Target, a glutathione S-transferase from Pentapetalae: MAGKVILLDFWPSMFGMRCRIALALKGIQYEYKEEDLRNKSDLLLQMNPIHKKIPVLVHDGKPVCESLIILHYIDETWPDKCPLLPSDPYQRAQARFWADYVDKKFYDLGRKVWTTKGEEQEMGKKELIGSIKLLEGELGDKPFFGGEKLGFVDIALVPFTTWFHAYEVCGSFSIEAQCPKLMAWTKRCLEIECVSKSLADPHKVCDFVLQLKKALGIE

Starting binder, a 124-residue nanobody: EVQLVESGGGLVQPGGSLRLSCAASGFSFSSYFMSWVRQAPGKGLEWIGRINTVGNTKYNPSLESLVTISRDNSKNTLYLQMNSLRAEDTATYYCAREYLDISPPYYSLEPDVWGQGTTVTVSS

A model of the two together, with the target as the first chain:
């Protein structure tokens, strides 16, 4: 046993899904703990007192916070099975760049699509499609962002596709029609069992988003 | 840099009206929920209300008949209209940007950026 591993998580979080995929790919047994973000557990507040957010990986009682930092930690702690990052420093830097792009740009564009209406929403839809097209350019002719095999950027990005159906419903548009290359990449990722078992059901995510919009007074 | 600047405070007589403004900069104003909060001298913070991205509002029930929150996304400005002011409405008024923390089936909204405040004094 690789020590006690606990993942503090929230089921539709794309950031939490990254950690689920990485742990599954490494074959690491862990205890999954679902958080109620309205009533955060004492454990969450103890283990991430600065940001008080999921995901948090607790390994032998020691916390690791922030999903991309957690991915690095998992890859370094269990380096022999299914390496997530390439060994070449430049390729590692490029992988980190694109994962950072996802966090700093891509997340907010999706949020704009489901949380706004009218001109702001239309702008968000266009910017999201443009961002996907930029990512399709980085993918190029490769089957995965990691090349011939799924890698760090694939793990960072694929959880976000579970929200695409919600975006399409909220914004009345089609990502699948406009971005067939990324959608084909998504299907290739889902053929990997560790990925498909770790991702939330897109229809359940959509139901969650629609309930939340109603509660927030947006619909 | 993210910034909220309130204005429009001052001295007003009982029964009077006043409109406060909050100018926002450094972020996508139209994409955030916004709120007004006040603090009377020697008292704690009192939530006034919140306005969402599409203009729908929720108010503190004790203030609901006295206040109206609105926003103009084209000007990046939040407003608080107050009517029939009373001495007990004397306070420093703050605008705040709301952080949305999500959990099914509920959510929480908490201020993450505050203005410096503008003081309203209701006195004859």
């Amino acid at each position: 046993m690789a020590g006690k591993v606990i993942l503090l998580d929230f089921w539709p979080s794309m950031f939490g899904m990254r950690c689920r995929i990485a742990l599954a790919l490494k074959g690491i047994q862990y205890e999954y703990k679902e958080e109620d973000l309205r009533n955060k557990s004492d454990l969450l507040l103890q283990m991430n007192p600065i940001h008080k957010k999921i995901p948090v990986l607790v390994h032998d009682g020691k916390p690791v916070c922030e999903s991309l930092i957690i991915l690095h930690y998992i890859d370094e702690t269990w380096p022999d099975k299914c390496p997530l990052l390439p060994s070449d420093p430049y390729q590692r830097a490029q992988a980190r760049f694109w994962a950072d792009y996802v966090d700093k740009k891509f997340y907010d564009l999706g949020r704009k699509v489901w949380t706004t209406k009218g001109e702001e929403q239309e702008m968000g839809k266009k910017e999201l499609i443009g961002s996907i097209k930029l990512l399709e350019g980085e993918l190029g002719d490769k089957p995965f962002f990691g090349g011939e095999k799924l890698g760090f950027v694939d793990i960072a990005l694929v959880p976000f596709t579970t929200w695409f159906h919600a975006y399409e419903v909220c914004g009345s548009f089609s990502i699948e029609a406009q971005c067939p290359k990324l959608m084909a990449w998504t299907k290739r990722c889902l053929e990997i069992e560790c990925v498909s078992k770790s991702l939330a059901d897109p229809h359940k995510v959509c139901d969650f988003v629609l309930q939340l919009k109603k509660a927030l007074g947006i619909e | 840099e993210v910034q909220l600047v309130e204005s429009g405070g001052g001295l007003v007589q009982p029964g009077g009206s006043l409109r406060l403004s909050c100018a926002a900069s450094g972020f996508s104003f139209s994409s955030y929920f916004m709120s007004w909060v006040r603090q009377a001298p020697g008292k704690g913070l009192e939530w006034i209300g919140r306005i969402n991205t599409v203009g729908n509002t929720k108010y503190n029930p004790s203030l609901e008949s006295l206040v109206t929150i609105s926003r103009d996304n084209s000007k990046n400005t939040l407003y608080l209209q107050m009517n029939s002011l009373r001495a007990e409405d004397t306070a420093t008024y703050y605008c705040a940007r709301e952080y949305l923390d999500i959990s099914p089936p509920y959510y929480s909204l908490e201020p993450d950026v505050w203005g410096q405040g503008t003081t309203v004094t209701v006195s004859s």

The site includes a hydrophobic stretch near the target's C-terminus (Phe208, Leu212, Leu216, Ile218), the region from Trp114 to Glu120, and a loop carrying Asp36, Leu37, Arg38 and Lys40. At the start, the binder's CDR1 meets target Glu120, CDR2 lies against the backbone around target Gly217, and CDR3 reaches from the hydrophobic stretch to the loop. Numbering runs sequentially along each chain, with no antibody scheme. All structures and binding effects here come from computation, and none has been measured.

Mutant p.Asn52His: binder likely looser than the working design, which is the starting sequence. Binder Asn52, in CDR2, hydrogen-bonds to the backbone of target Leu216 and Gly217. The mutant cannot be placed reliably, but a ring may be unable to reproduce the small amide's bonding geometry. Asn52 stays.

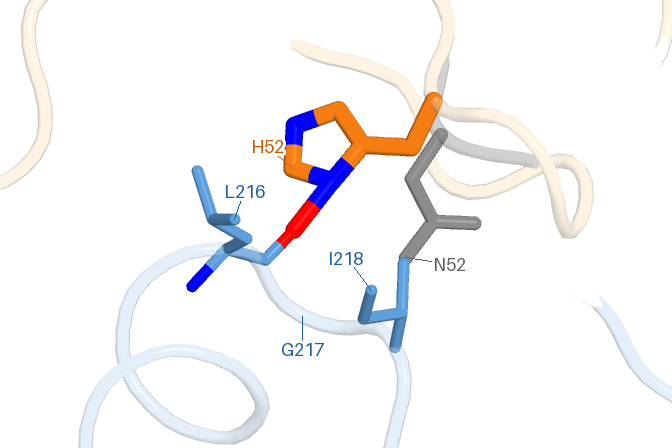
The p.Asn52His substitution, with the old side chain in gray, the new one in orange, and target Leu216, Gly217 and Ile218 in blue. The close-ups each come from a single predicted structure, whose polar contacts are dashed; the discussion ignores those that don't recur across predictions.

For p.Asn56Ser, the predicted verdict is an equivalent binder. In CDR2, Asn56 hydrogen-bonds to the backbone of target Gly217, which the shorter serine only grazes. That bond appears dispensable, and the working design is unchanged.

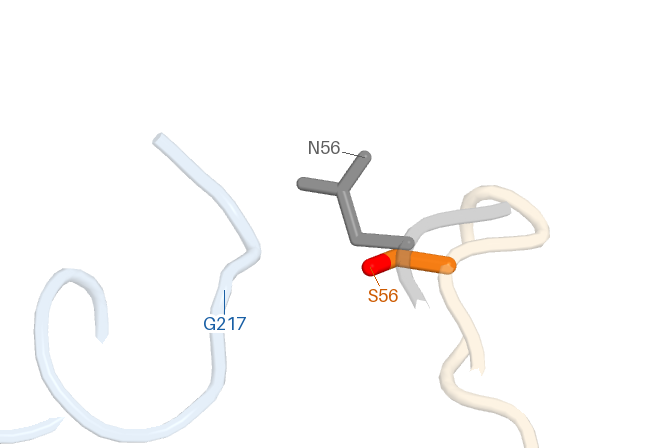
The p.Asn56Ser substitution beside target Gly217.

After p.Ser30His with p.Ile102Ser, predicted affinity decreases relative to the working design. Binder Ser30 in CDR1 hydrogen-bonds to target Glu120, while Ile102 in CDR3 rests against target Phe208 and Leu212. Losing that hydrophobic contact is a plausible cost, but the mutant's pose is uncertain and the substitutions are not separated. Neither is kept.

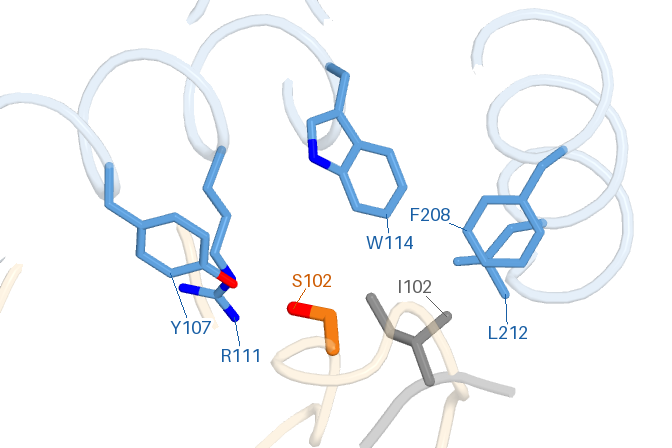
The p.Ile102Ser substitution, overlaid on the earlier pose, with target Trp114, Phe208 and Leu212.

Following p.Ser31Arg and p.Pro104Glu, the modelled complex shows impaired binding. Binder Ser31 skims target Arg111, Lys112, Thr116 and Glu120, and binder Pro104 sits against target Phe10 and Phe208. No dependable pose emerges. Arginine might crowd its basic neighbours, or glutamate might be poorly solvated beside the aromatic rings. Both are dropped.

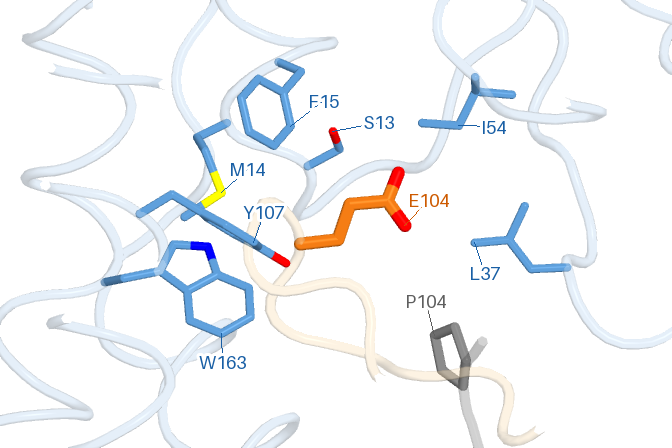
The p.Pro104Glu substitution, overlaid on the earlier pose, with target Ser13, Phe15, Ile54 and Trp163.

If the binder takes on p.Ile102Met, its engagement with the target will likely be preserved. Methionine is hydrophobic too and could stand in for isoleucine against target Phe208 and Leu212, although its placement is too uncertain to confirm this. Ile102 stays.

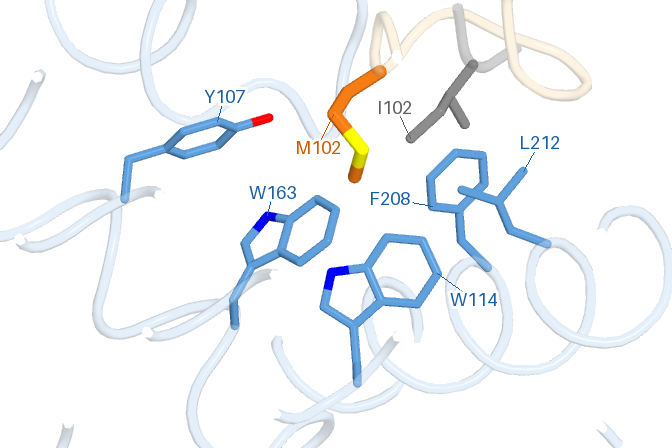
The p.Ile102Met substitution among target Trp114, Trp163, Phe208 and Leu212.

Mutant p.Ser30Phe with p.Asp101Phe: binder likely on par with the working design. Binder position 30 trades its hydrogen bond to target Glu120 for packing against Lys112, Thr116, Glu120 and Met123. In CDR3, position 101 loses its salt bridge to target Lys40 but still lies against that lysine. New hydrogen bonds join binder Ser28 to target Lys112 and the binder's Ser31 backbone to target Arg111. Gains and losses may cancel, and the pair is not adopted.

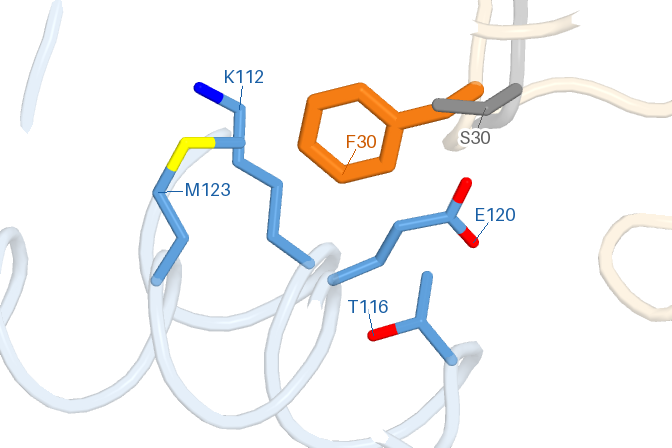
The p.Ser30Phe substitution with target Lys112, Thr116, Glu120 and Met123.

For p.Asn52Gln, the computed verdict is an impaired binder. Glutamine keeps the amide with which Asn52 bonds to the backbone of target Leu216 and Gly217, but adds a methylene. The mutant has no trustworthy pose, yet the result suggests that reach matters here as well as chemistry. Asn52 is retained.

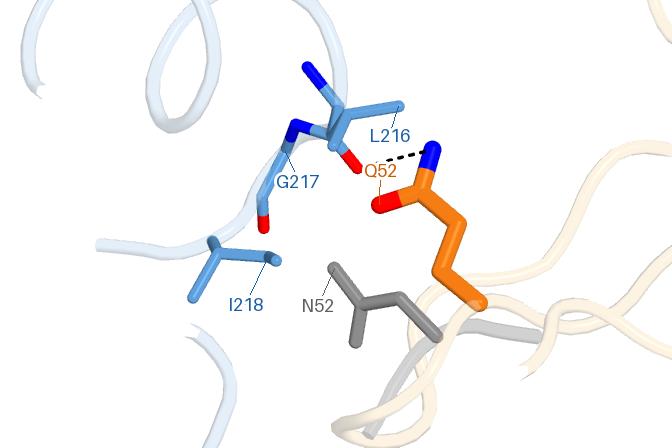
The p.Asn52Gln substitution beside target Leu216, Gly217 and Ile218.

With p.Asn56Ser and p.Pro104Lys together, predicted affinity increases over the working design. Ser56 again gives up the bond to target Gly217. Binder position 104 leaves target Phe10 and Phe208 to lie against Lys53, a contact that lysine's long aliphatic stem could support despite the like charges. Elsewhere, the binder's Ser31 backbone bonds to target Arg111, binder Tyr99 bonds to target Asp108, and binder Thr53 meets target Thr116, while binder Val54 loses target Ile218. Since p.Asn56Ser alone is neutral, the lysine probably drives the gain, perhaps by reseating the binder. Both substitutions enter the working design.

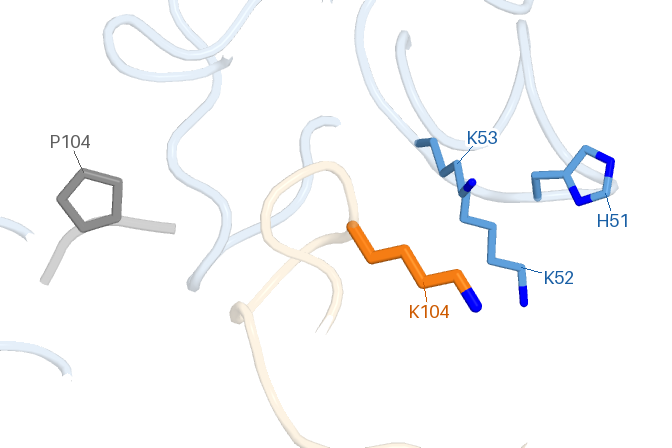
The p.Pro104Lys substitution, with the old binder overlaid on the new pose, near target His51, Lys52 and Lys53.

Following p.Tyr32Phe and p.Tyr99Ile, the complex is predicted to show impaired binding. In CDR1, Phe32 still leans on target Arg111 but loses the tyrosine's hydrogen bond to it. In CDR3, Ile99 makes no lasting contact, whereas Tyr99 bonds to target Asp108 and lies against Arg111. Tyrosine's ring and hydroxyl seem suited to this charged helix, though the loss cannot be divided between the positions. Both tyrosines stay.

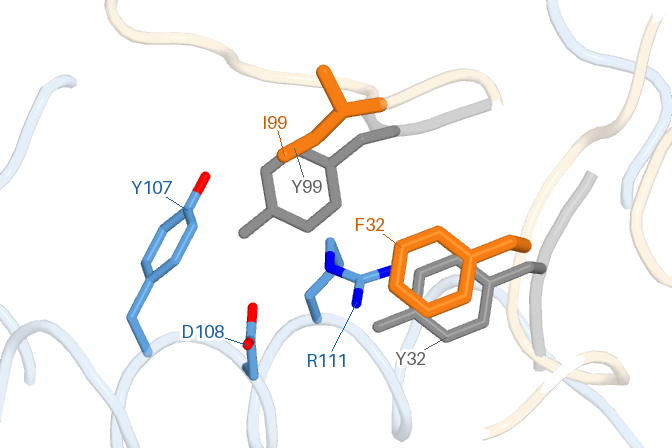
The p.Tyr99Ile and p.Tyr32Phe substitutions with target Tyr107, Asp108 and Arg111.

If the binder takes on p.Tyr32Trp and p.Asn52Trp, its engagement will likely be severely impaired. The original residues hydrogen-bond to target Arg111 and to the Leu216 and Gly217 backbone, respectively. Neither indole can be located with confidence. Excess bulk at binder position 52 would fit the histidine and glutamine results, but Trp32 may also contribute. The pair is discarded.

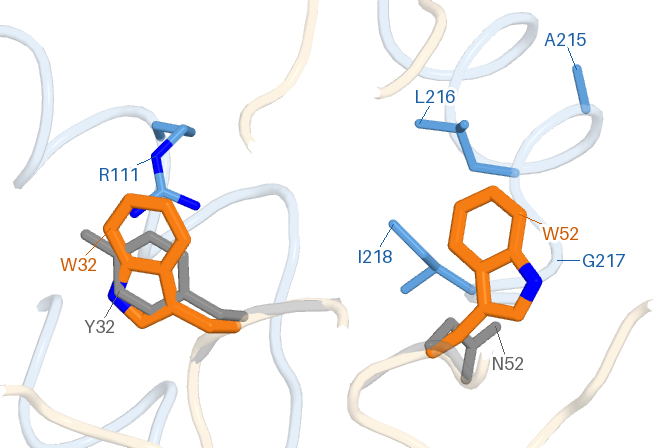
The p.Asn52Trp and p.Tyr32Trp substitutions, overlaid on the earlier pose, with target Arg111, Leu216 and Gly217.

Mutant p.Leu100Glu with p.Tyr106Asp: binder likely far looser than the working design. In CDR3, Leu100 nestles against target Trp114 and Leu216. Binder Tyr106 covers the target loop from Leu37 to Lys40 and pairs backbone to backbone with Leu37. The new pose is unresolved, but carboxylates would offer less nonpolar surface and be costly to bury. Neither is carried forward.

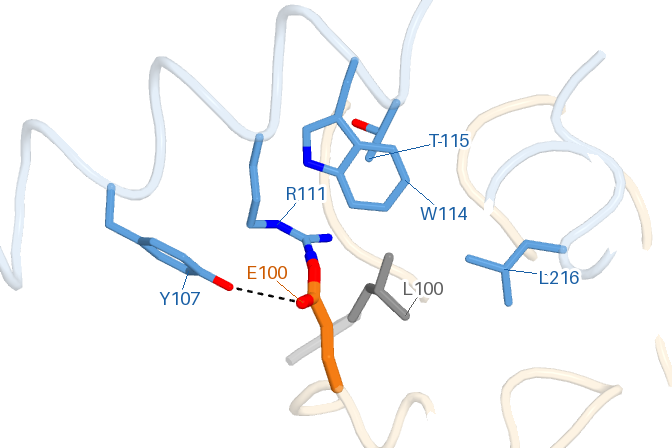
The p.Leu100Glu substitution among target Arg111, Trp114, Thr115 and Leu216.

For p.Asn52Phe with p.Asp101Lys, the predicted verdict is a greatly impaired binder. A phenyl ring cannot make Asn52's hydrogen bonds to the target backbone. Binder Asp101 now forms a salt bridge with target Lys53, so lysine there could turn attraction into repulsion. Without a reliable pose or separate mutants, either explanation remains possible. Both substitutions are dropped.

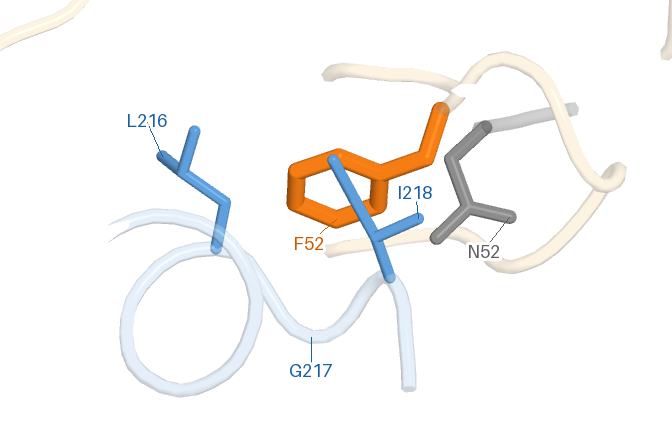
The p.Asn52Phe substitution beside target Leu216, Gly217 and Ile218.

After p.Ser108Asn, computed affinity is maintained relative to the working design. Neither residue at this CDR3 position holds a persistent contact with the target. Packing lapses between binder Tyr99 and target Arg111, and between binder Tyr106 and target Leu37, at no evident cost. The working design is unchanged.

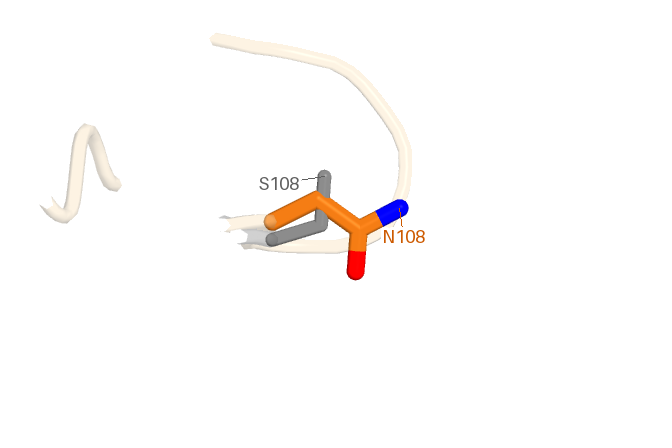
The p.Ser108Asn substitution, with no target residue near enough to draw.

Following p.Lys104Glu, the modelled complex shows sharply impaired binding. Binder Lys104 lies along target Lys53, and the glutamate mutant has no settled pose. Simple charge pairing would favor an acid beside that lysine, so this contact does not explain the result. The single substitution does show how sensitive the prediction is to position 104, and lysine stays.

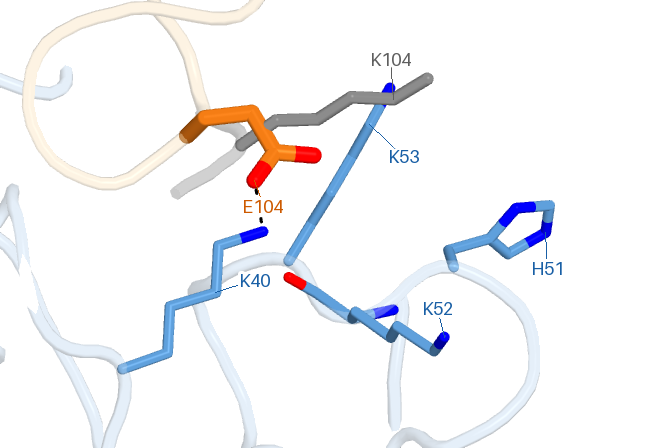
The p.Lys104Glu substitution with target Lys40, His51, Lys52 and Lys53.

If the binder takes on p.Tyr107Gln and p.Ser108Asn, its engagement will likely be enhanced. Binder Tyr107 in CDR3 contacts target Phe10, Leu37, Phe208 and Leu212, whereas Gln107 has no stable partner and Asn108 only brushes target Leu212. These contacts do not account for a gain. Because p.Ser108Asn alone is neutral, the glutamine or the combination is probably responsible, perhaps by letting CDR3 settle differently. Both join the working design.

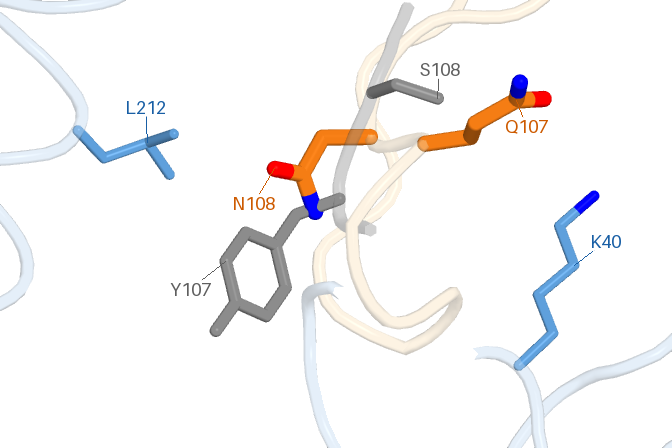
The p.Tyr107Gln and p.Ser108Asn substitutions, with the old binder overlaid on the new pose, near target Lys40 and Leu212.

Mutant p.Pro105Asn: binder likely far tighter than the working design. Pro105 in CDR3 presses on target Glu35 and Leu37, while asparagine has only glancing contact with Leu37 and Lys40. The new interactions lie elsewhere: binder Tyr32 hydrogen-bonds to target Arg111, the binder's Leu100 backbone bonds to target Tyr107, and binder Ile102 meets target Phe208. Packing is lost between binder Leu100 and target Leu216, and between binder Ser103 and target Lys53. Removing proline's backbone constraint may let the neighbouring residues fit better. The substitution is carried forward.

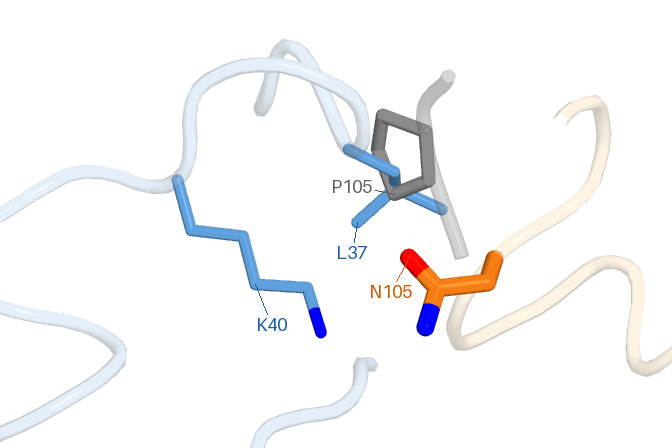
The p.Pro105Asn substitution, with the old binder overlaid on the new pose, near target Leu37 and Lys40.

For p.Arg50Leu with p.Asn105Tyr, the computed verdict is a strongly impaired binder. Arg50 in CDR2 just reaches target Ala215 and Leu216, and leucine loses even that. Binder Tyr105, like asparagine, only skirts target Leu37 and Lys40. Such small contact changes leave the large drop unexplained, though either substitution might disturb the binder's loop conformations. Neither is kept.

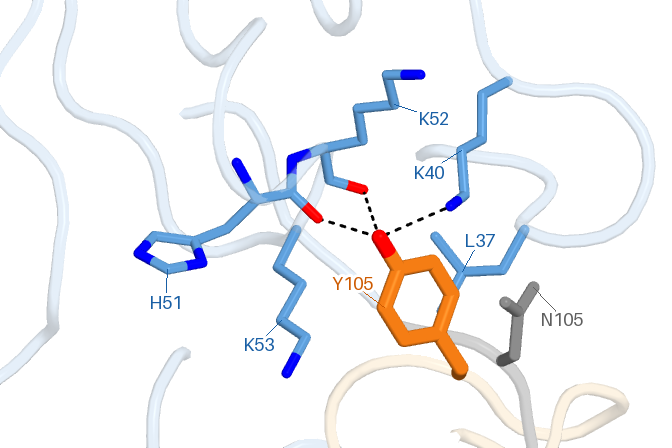
The p.Asn105Tyr substitution with target Leu37, Lys40, His51 and Lys53.

The best design overall carries p.Asn56Ser, p.Pro104Lys, p.Pro105Asn, p.Tyr107Gln and p.Ser108Asn. It is predicted to bind far better than the start, and its interface is modelled with confidence.

Final sequence: EVQLVESGGGLVQPGGSLRLSCAASGFSFSSYFMSWVRQAPGKGLEWIGRINTVGSTKYNPSLESLVTISRDNSKNTLYLQMNSLRAEDTATYYCAREYLDISKNYQNLEPDVWGQGTTVTVSS

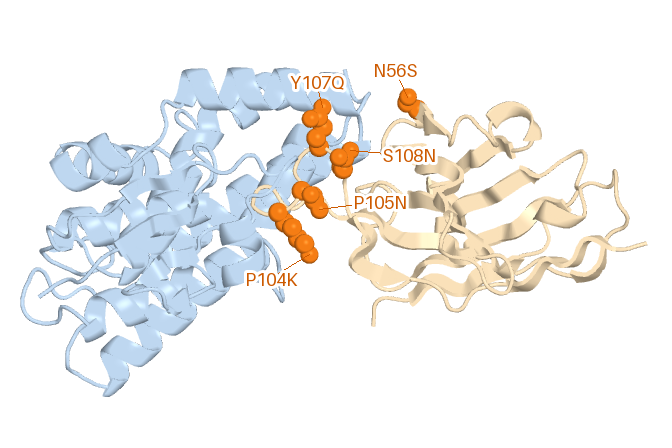
The whole final complex, with the target in pale blue, the binder in pale orange, and side chains that differ from the start as orange spheres.

Against this target, the predictions favor a small amide at binder position 52, bonded to the backbone of target Leu216 and Gly217. They favor keeping binder Tyr32 and Tyr99 against target Arg111 and Asp108, and hydrophobic residues at binder positions 100 and 102, the first against target Trp114 and the second against target Tyr107, Trp163 and Phe208. Binder Tyr106 supplies an aromatic ring for target Phe10, Leu37, Phe208 and Leu212, the surface once covered by binder Tyr107, and hydrogen-bonds to target Arg38.

At the CDR3 tip, the favored residues are Lys104, which in the final model bonds to the backbone of target His51, and Asn105 in place of proline, followed by polar amides at 107 and 108. In this arrangement, binder Ser103 bonds to target Ser13 and Ile54, and binder Asp101 pairs with target Lys53. Binder position 56 tolerates serine, and the starting design tolerates phenylalanines at 30 and 101 together.

The clearest things to avoid in the binder are larger side chains at 52 and glutamate at 104. On the evidence of paired substitutions only, the predictions also disfavor acids at 100 and 106, serine at 102, lysine at 101, and Leu50 combined with Tyr105.